# Tuning an antibody against a YhcH/YjgK/YiaL family protein

The target, a YhcH/YjgK/YiaL family protein from Fulvivirgaceae: MITGNLRDIDYYRSVIPYTAEISAFVQRNELPAVGEWLQISDSLRVIRLQDYNRTSDLLETHRKNYDLHVTLKGVDVMRSCQGFDRTTQTMNYDADKDYALYAGVPDAVTKLHANEFAFILPHEPHRNEFGEEGTEKLVFKILV

The starting antibody Fv, with heavy (HC) and light (LC) chains each numbered sequentially: VH: QVQLQESGAEVMKPGASVKISCKATGYFFTVILMEWMKQRPGGGLEYIGEILTNGDYSYYNEKFKGKATFTADTSSNTAYMQLSSLTSEDSAVYYCARKQLDNDYWGQGTTLTVSS VL: DIELTQSPATLSVTPGDSVSLSCRASQSVSNYLHWYQQKSHEPPRLLIKSASTLQSGIPSRFSGSGSGTDFTLSINSVETEDFGMYFCGQRSTRTVTFGGGTKLEIK

Nobody has measured binding here; every structure and outcome is a computer prediction.

## The heavy chain around Leu6 and Arg7

Trial 1 makes HC F29L+D56G+D102I. HC Phe29 rests on target Leu6, Arg7, Val26 and Gln27, while HC Asp56 and Asp102 only graze the target. The swaps appear highly detrimental to predicted binding. No reliable pose emerges, perhaps because leucine cannot fill the ring's space. The start remains the working design, which changes only when a trial beats it.

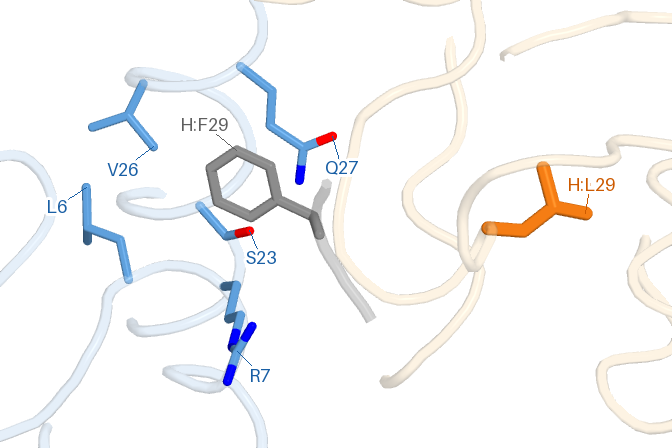
HC F29L overlaid on the earlier pose near Leu6, Arg7 and Gln27, with the old side chain gray, the new orange and target residues blue. Throughout, dashed lines are the polar contacts of just the one model drawn; some don't hold up in repeat predictions, and the text doesn't count them.

Trial 2 combines HC E50K+D56Y with LC Y32Q. HC Glu50 forms a salt bridge with target Arg28, and LC Tyr32 lies against target Glu30 and Leu31. Were the binder to take these on, the predicted result would be a large loss of binding. Its placement becomes uncertain, plausibly because lysine repels Arg28.

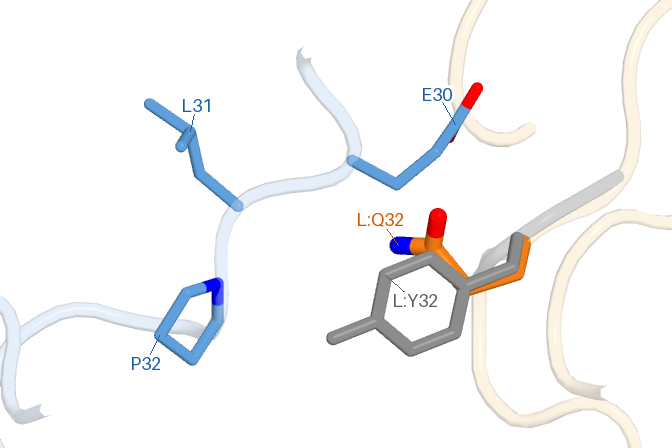
LC Y32Q overlaid on the earlier pose beside Glu30, Leu31 and Pro32.

Trial 3 tests HC F29Y+N54S, changing the ring by target Leu6 and an asparagine that brushes target Asp10. The binder is predicted to outperform the working design and replaces it. HC Tyr29 keeps Leu6 and Gln27, HC Ser54 makes no lasting contact, and HC Asp102 gains a hydrogen bond to target Asn29. Tyrosine may suit this partly polar patch, though neither swap is isolated.

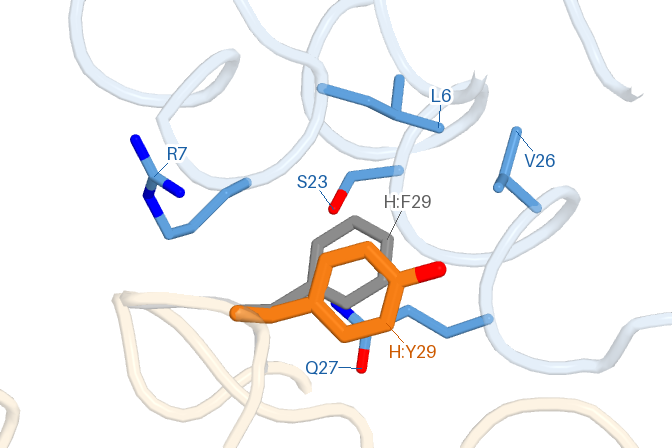
HC F29Y among Leu6, Arg7, Val26 and Gln27.

Trial 4, HC Y29F+D102Q, alters that tyrosine and the aspartate bonded to target Asn29. The pair appears detrimental to modelled binding. Phenylalanine regains target Arg7 and Val26, but glutamine loses the hydrogen bond. Touching more residues is no guarantee of a better design.

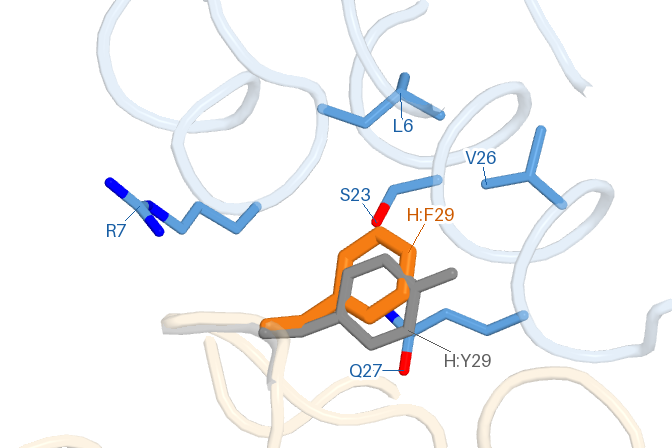
HC Y29F among Leu6, Arg7, Val26 and Gln27.

## The target helix and its neighbors

Trial 5 makes HC L33V+D56E. HC Leu33 sits against target Ala24, Gln27 and Arg28, and HC Asp56 now pairs with target Arg13. Adopting both would bring a steep predicted loss of binding. Glutamate keeps the salt bridge, but valine no longer reaches Arg28, suggesting that leucine's length matters.

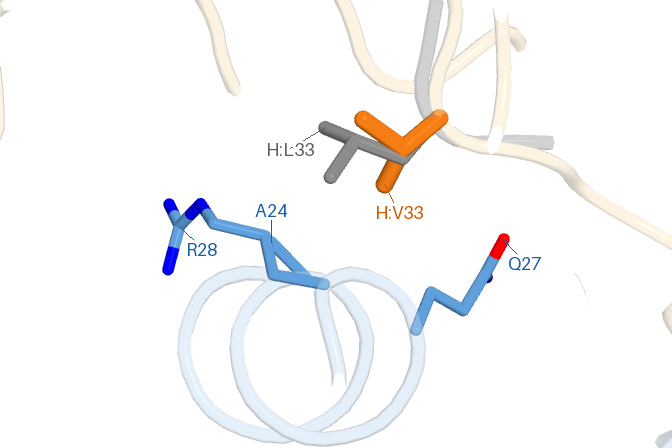
HC L33V beside Ala24, Gln27 and Arg28.

Trial 6 tries HC F28Y+Y29T. HC Phe28 leans on target Arg7 and Asn115, and HC Tyr29 on Leu6 and Gln27. The binder falls far short of the working design in the prediction. HC Tyr28 only skims Arg7, HC Thr29 contacts just that arginine, and HC Thr30 loses its backbone-to-backbone hydrogen bond there. The two original rings may hold this loop in place.

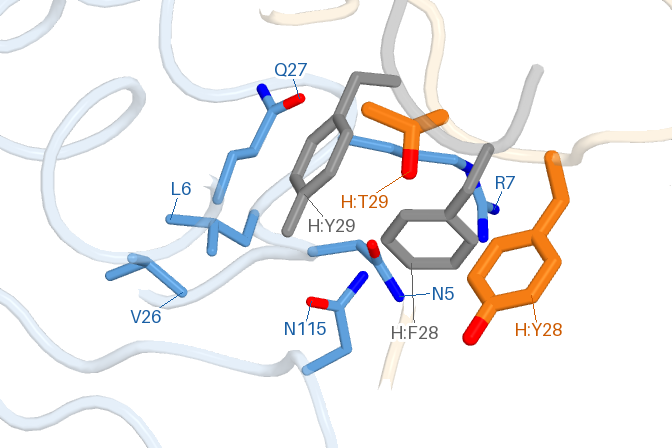
HC F28Y+Y29T near Leu6, Arg7, Gln27 and Asn115.

Trial 7 is HC V31H+E50Q. HC Val31 touches target Asp10 and bonds to Gln27 through its backbone, while HC Glu50 pairs with target Arg28. These swaps appear very harmful to predicted binding, leaving no dependable pose. Histidine may crowd the site, and neutral glutamine cannot make the salt bridge.

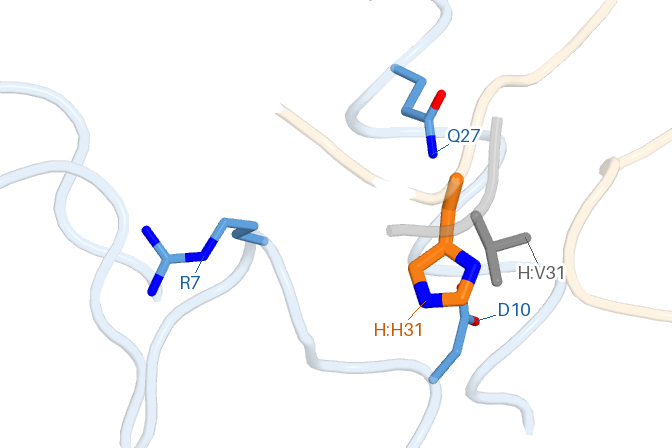
HC V31H overlaid on the earlier pose near Arg7, Asp10 and Gln27.

Trial 8 joins HC L33P with LC R91H. The leucine's backbone hydrogen-bonds to target Gln27, and the arginine forms a salt bridge with target Glu30. Together they would cause a major loss of predicted binding. The complex is unresolved, possibly because proline has no backbone NH and histidine is shorter and mostly uncharged.

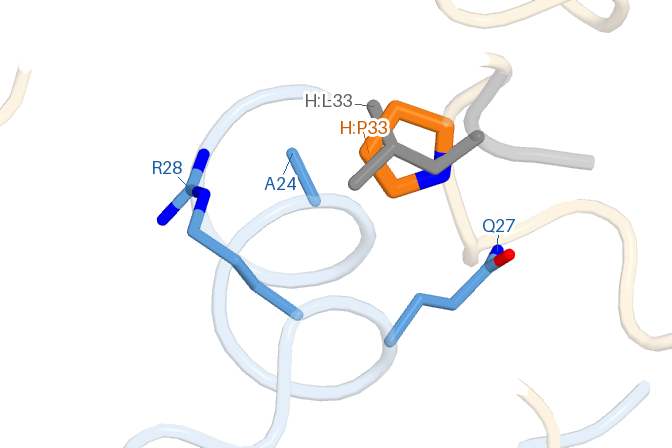
HC L33P overlaid on the earlier pose by Ala24, Gln27 and Arg28.

## The loop from Asn29 to Pro32

Trial 9 combines HC Y29G+T30L with LC Y32W. The old residues touch target Leu6 and Gln27, bond to Arg7's backbone, and bond to Leu31's backbone, respectively. The binder is predicted to underperform badly. HC Gly29 retains little contact, HC Leu30 meets target Tyr11 instead, HC Phe28 loses its packing, and LC Trp32 only brushes Glu30 and Leu31. Both ends of the interface seem to loosen.

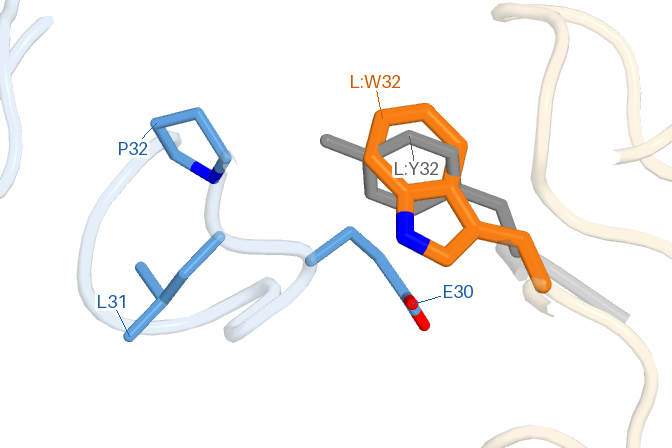
LC Y32W beside Glu30, Leu31 and Pro32.

Trial 10 makes HC I32L+S54N+D102G. HC Ile32 grazes target Gln27, HC Ser54 has no regular partner, and HC Asp102 bonds to target Asn29. The trio appears beneficial to predicted binding and enters the working design. The new residues touch the target only lightly, while the Asn29 bonds from HC positions 101 and 102 vanish, as does HC Lys99's salt bridge to target Glu30. The contacts do not explain this gain.

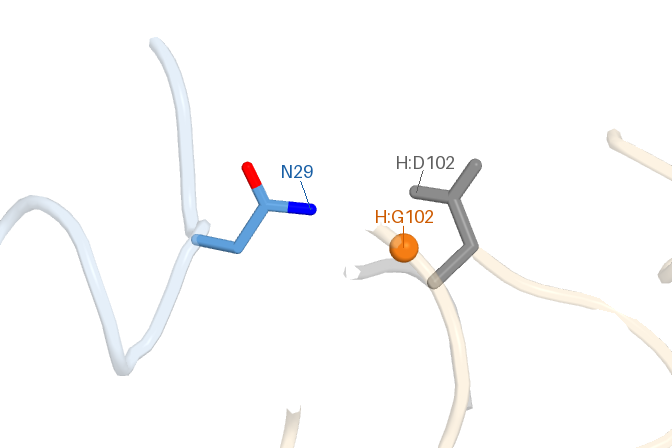
HC D102G near Asn29.

## The heavy-chain loops from Arg7 to Arg28

Trial 11, HC Y29F+L52T, changes the tyrosine on target Leu6 and Gln27 and the leucine on target Ala20. Taking on both would sharply weaken predicted binding. No trustworthy pose results; smaller, more polar threonine may cover the alanine poorly.

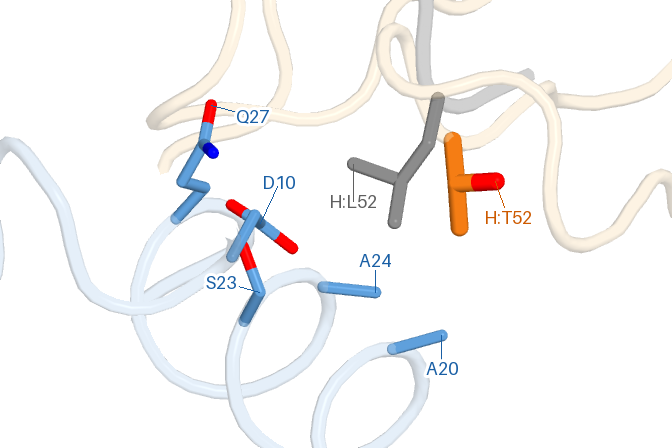
HC L52T overlaid on the earlier pose near Ala20, Ser23 and Ala24.

Trial 12 tests HC F28T+K99G. The phenylalanine lies on target Arg7 and Asn115, the lysine along target Arg28. The binder is computed to trail the working design by far. Threonine just grazes Arg7 and glycine just grazes Gln27, so both probably leave gaps.

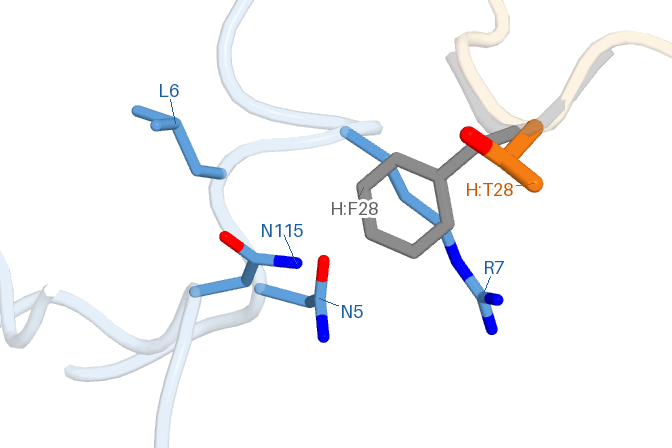
HC F28T near Arg7 and Asn115.

Trial 13, HC F28T+L32I+K99L, revisits those two sites and the leucine at the edge of target Gln27. It appears strongly detrimental to predicted binding. All three new residues make only glancing contact, and HC Asp56 loses its salt bridge to target Arg13. Leucine does not recover lysine's packing, though the repeated F28T could also be responsible.

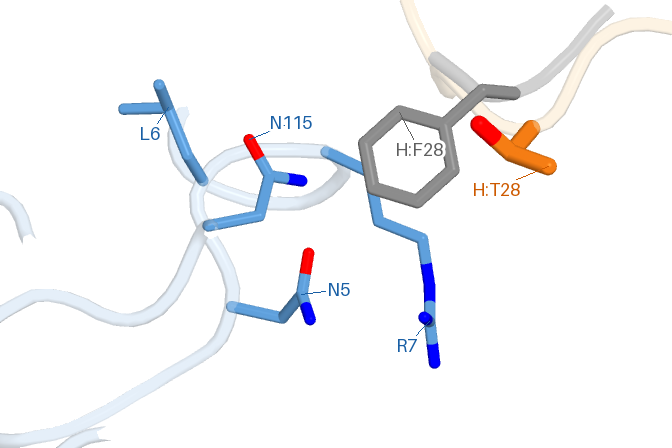
HC F28T near Asn5, Leu6, Arg7 and Asn115.

Trial 14 combines HC F28Y+E50D with LC Y32P, whose old residues meet target Arg7 and Asn115, Arg28, and Glu30 and Leu31, respectively. The expected result would be a loss of binding. HC Tyr28 adds hydrogen bonds to target Asn5 and Asn115, but HC Asp50 seems too short to pair with Arg28, and LC Pro32 hardly reaches Glu30. HC Tyr57 and Lys99 also lose their hold on Arg28.

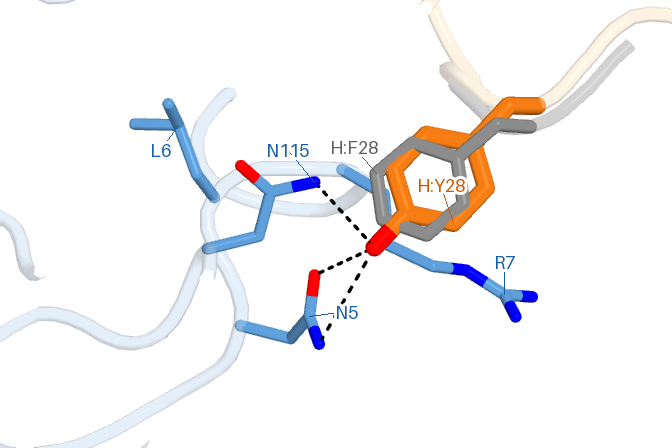
HC F28Y beside Asn5, Arg7 and Asn115.

Trial 15 makes HC F28R+Y29I+D56Y, replacing both rings near target Leu6 and Arg7 and the aspartate paired with target Arg13. The binder is predicted to fare much worse than the working design and finds no convincing pose. Putting arginine beside Arg7 while removing a salt bridge may make the charges unfavorable.

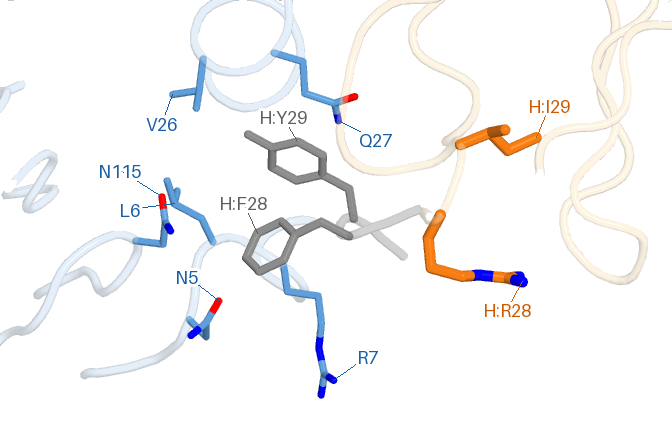
HC F28R+Y29I overlaid on the earlier pose near Leu6, Arg7 and Asn115.

Trial 16 pairs HC F28Y+N54Y with LC Y32G. The old residues rest on target Arg7 and Asn115, brush Asp10, and cover Glu30 and Leu31, respectively. The set appears severely detrimental to modelled binding. HC Tyr28 bonds to target Asn5 and HC Tyr54 to target Arg13, but HC Asp56's salt bridge disappears and LC Gly32 has no steady contact. The new bonds apparently cannot cover those losses.

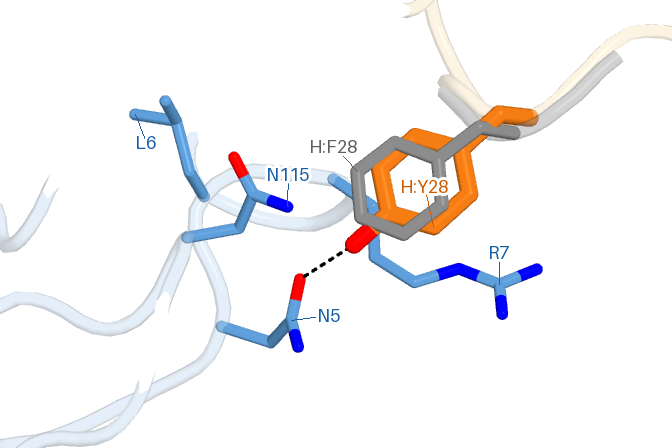
HC F28Y near Asn5, Leu6, Arg7 and Asn115.

Trial 17 is HC F28S+Y57R. Alongside the ring on target Arg7, it changes a tyrosine that covers target Ala24 and hydrogen-bonds to Arg28. These swaps would bring a large predicted drop in binding. The pose shifts, serine only skims Arg7, and HC Arg57 finds no stable partner, perhaps repelled by Arg28.

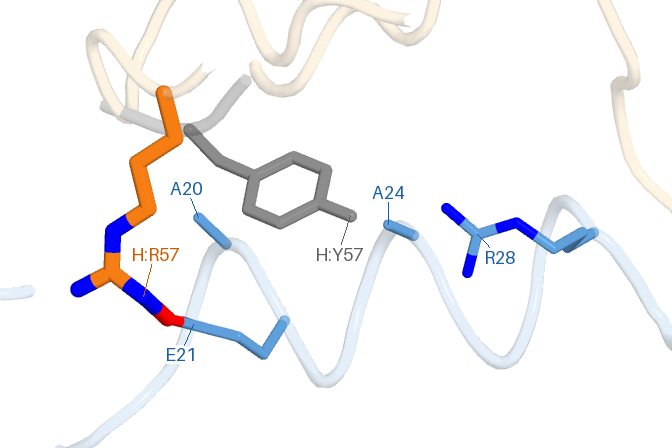
HC Y57R near Ala20, Glu21, Ala24 and Arg28.

## What the target wants

The best design comes from trial 10, carries HC F29Y+I32L+D102G, and is predicted to bind far better than the start: VH: QVQLQESGAEVMKPGASVKISCKATGYFYTVLLMEWMKQRPGGGLEYIGEILTNGDYSYYNEKFKGKATFTADTSSNTAYMQLSSLTSEDSAVYYCARKQLGNDYWGQGTTLTVSS VL: DIELTQSPATLSVTPGDSVSLSCRASQSVSNYLHWYQQKSHEPPRLLIKSASTLQSGIPSRFSGSGSGTDFTLSINSVETEDFGMYFCGQRSTRTVTFGGGTKLEIK

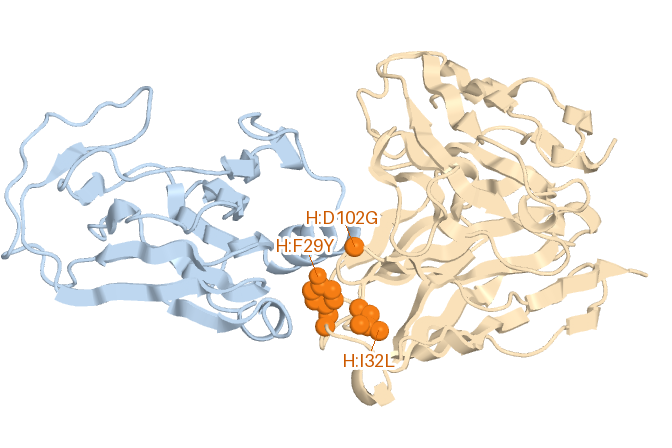
The final complex, with the target pale blue, the binder pale orange and side chains that differ from the start as orange spheres.

Because swaps always came in groups, preferences at single positions are inferences. Near target Leu6 and Arg7, the predictions favor aromatic rings, HC Phe28 and Tyr29, with HC Thr30 bonding to the backbone. Along the target helix, they favor hydrophobic HC Leu33 and Leu52, plus HC Tyr57 and the long side chain of HC Lys99 against Arg28.

They also favor matched charges: HC Glu50 with target Arg28, HC Asp56 with target Arg13, and LC Arg91 with target Glu30, where LC Tyr32 adds packing and bonds to the Leu31 backbone. Lightly engaged HC positions 32, 54 and 102 appear to tolerate change. The predictions argue against shrinking the packing residues, adding positive charge beside the target's arginines, or giving up established contacts for new peripheral hydrogen bonds.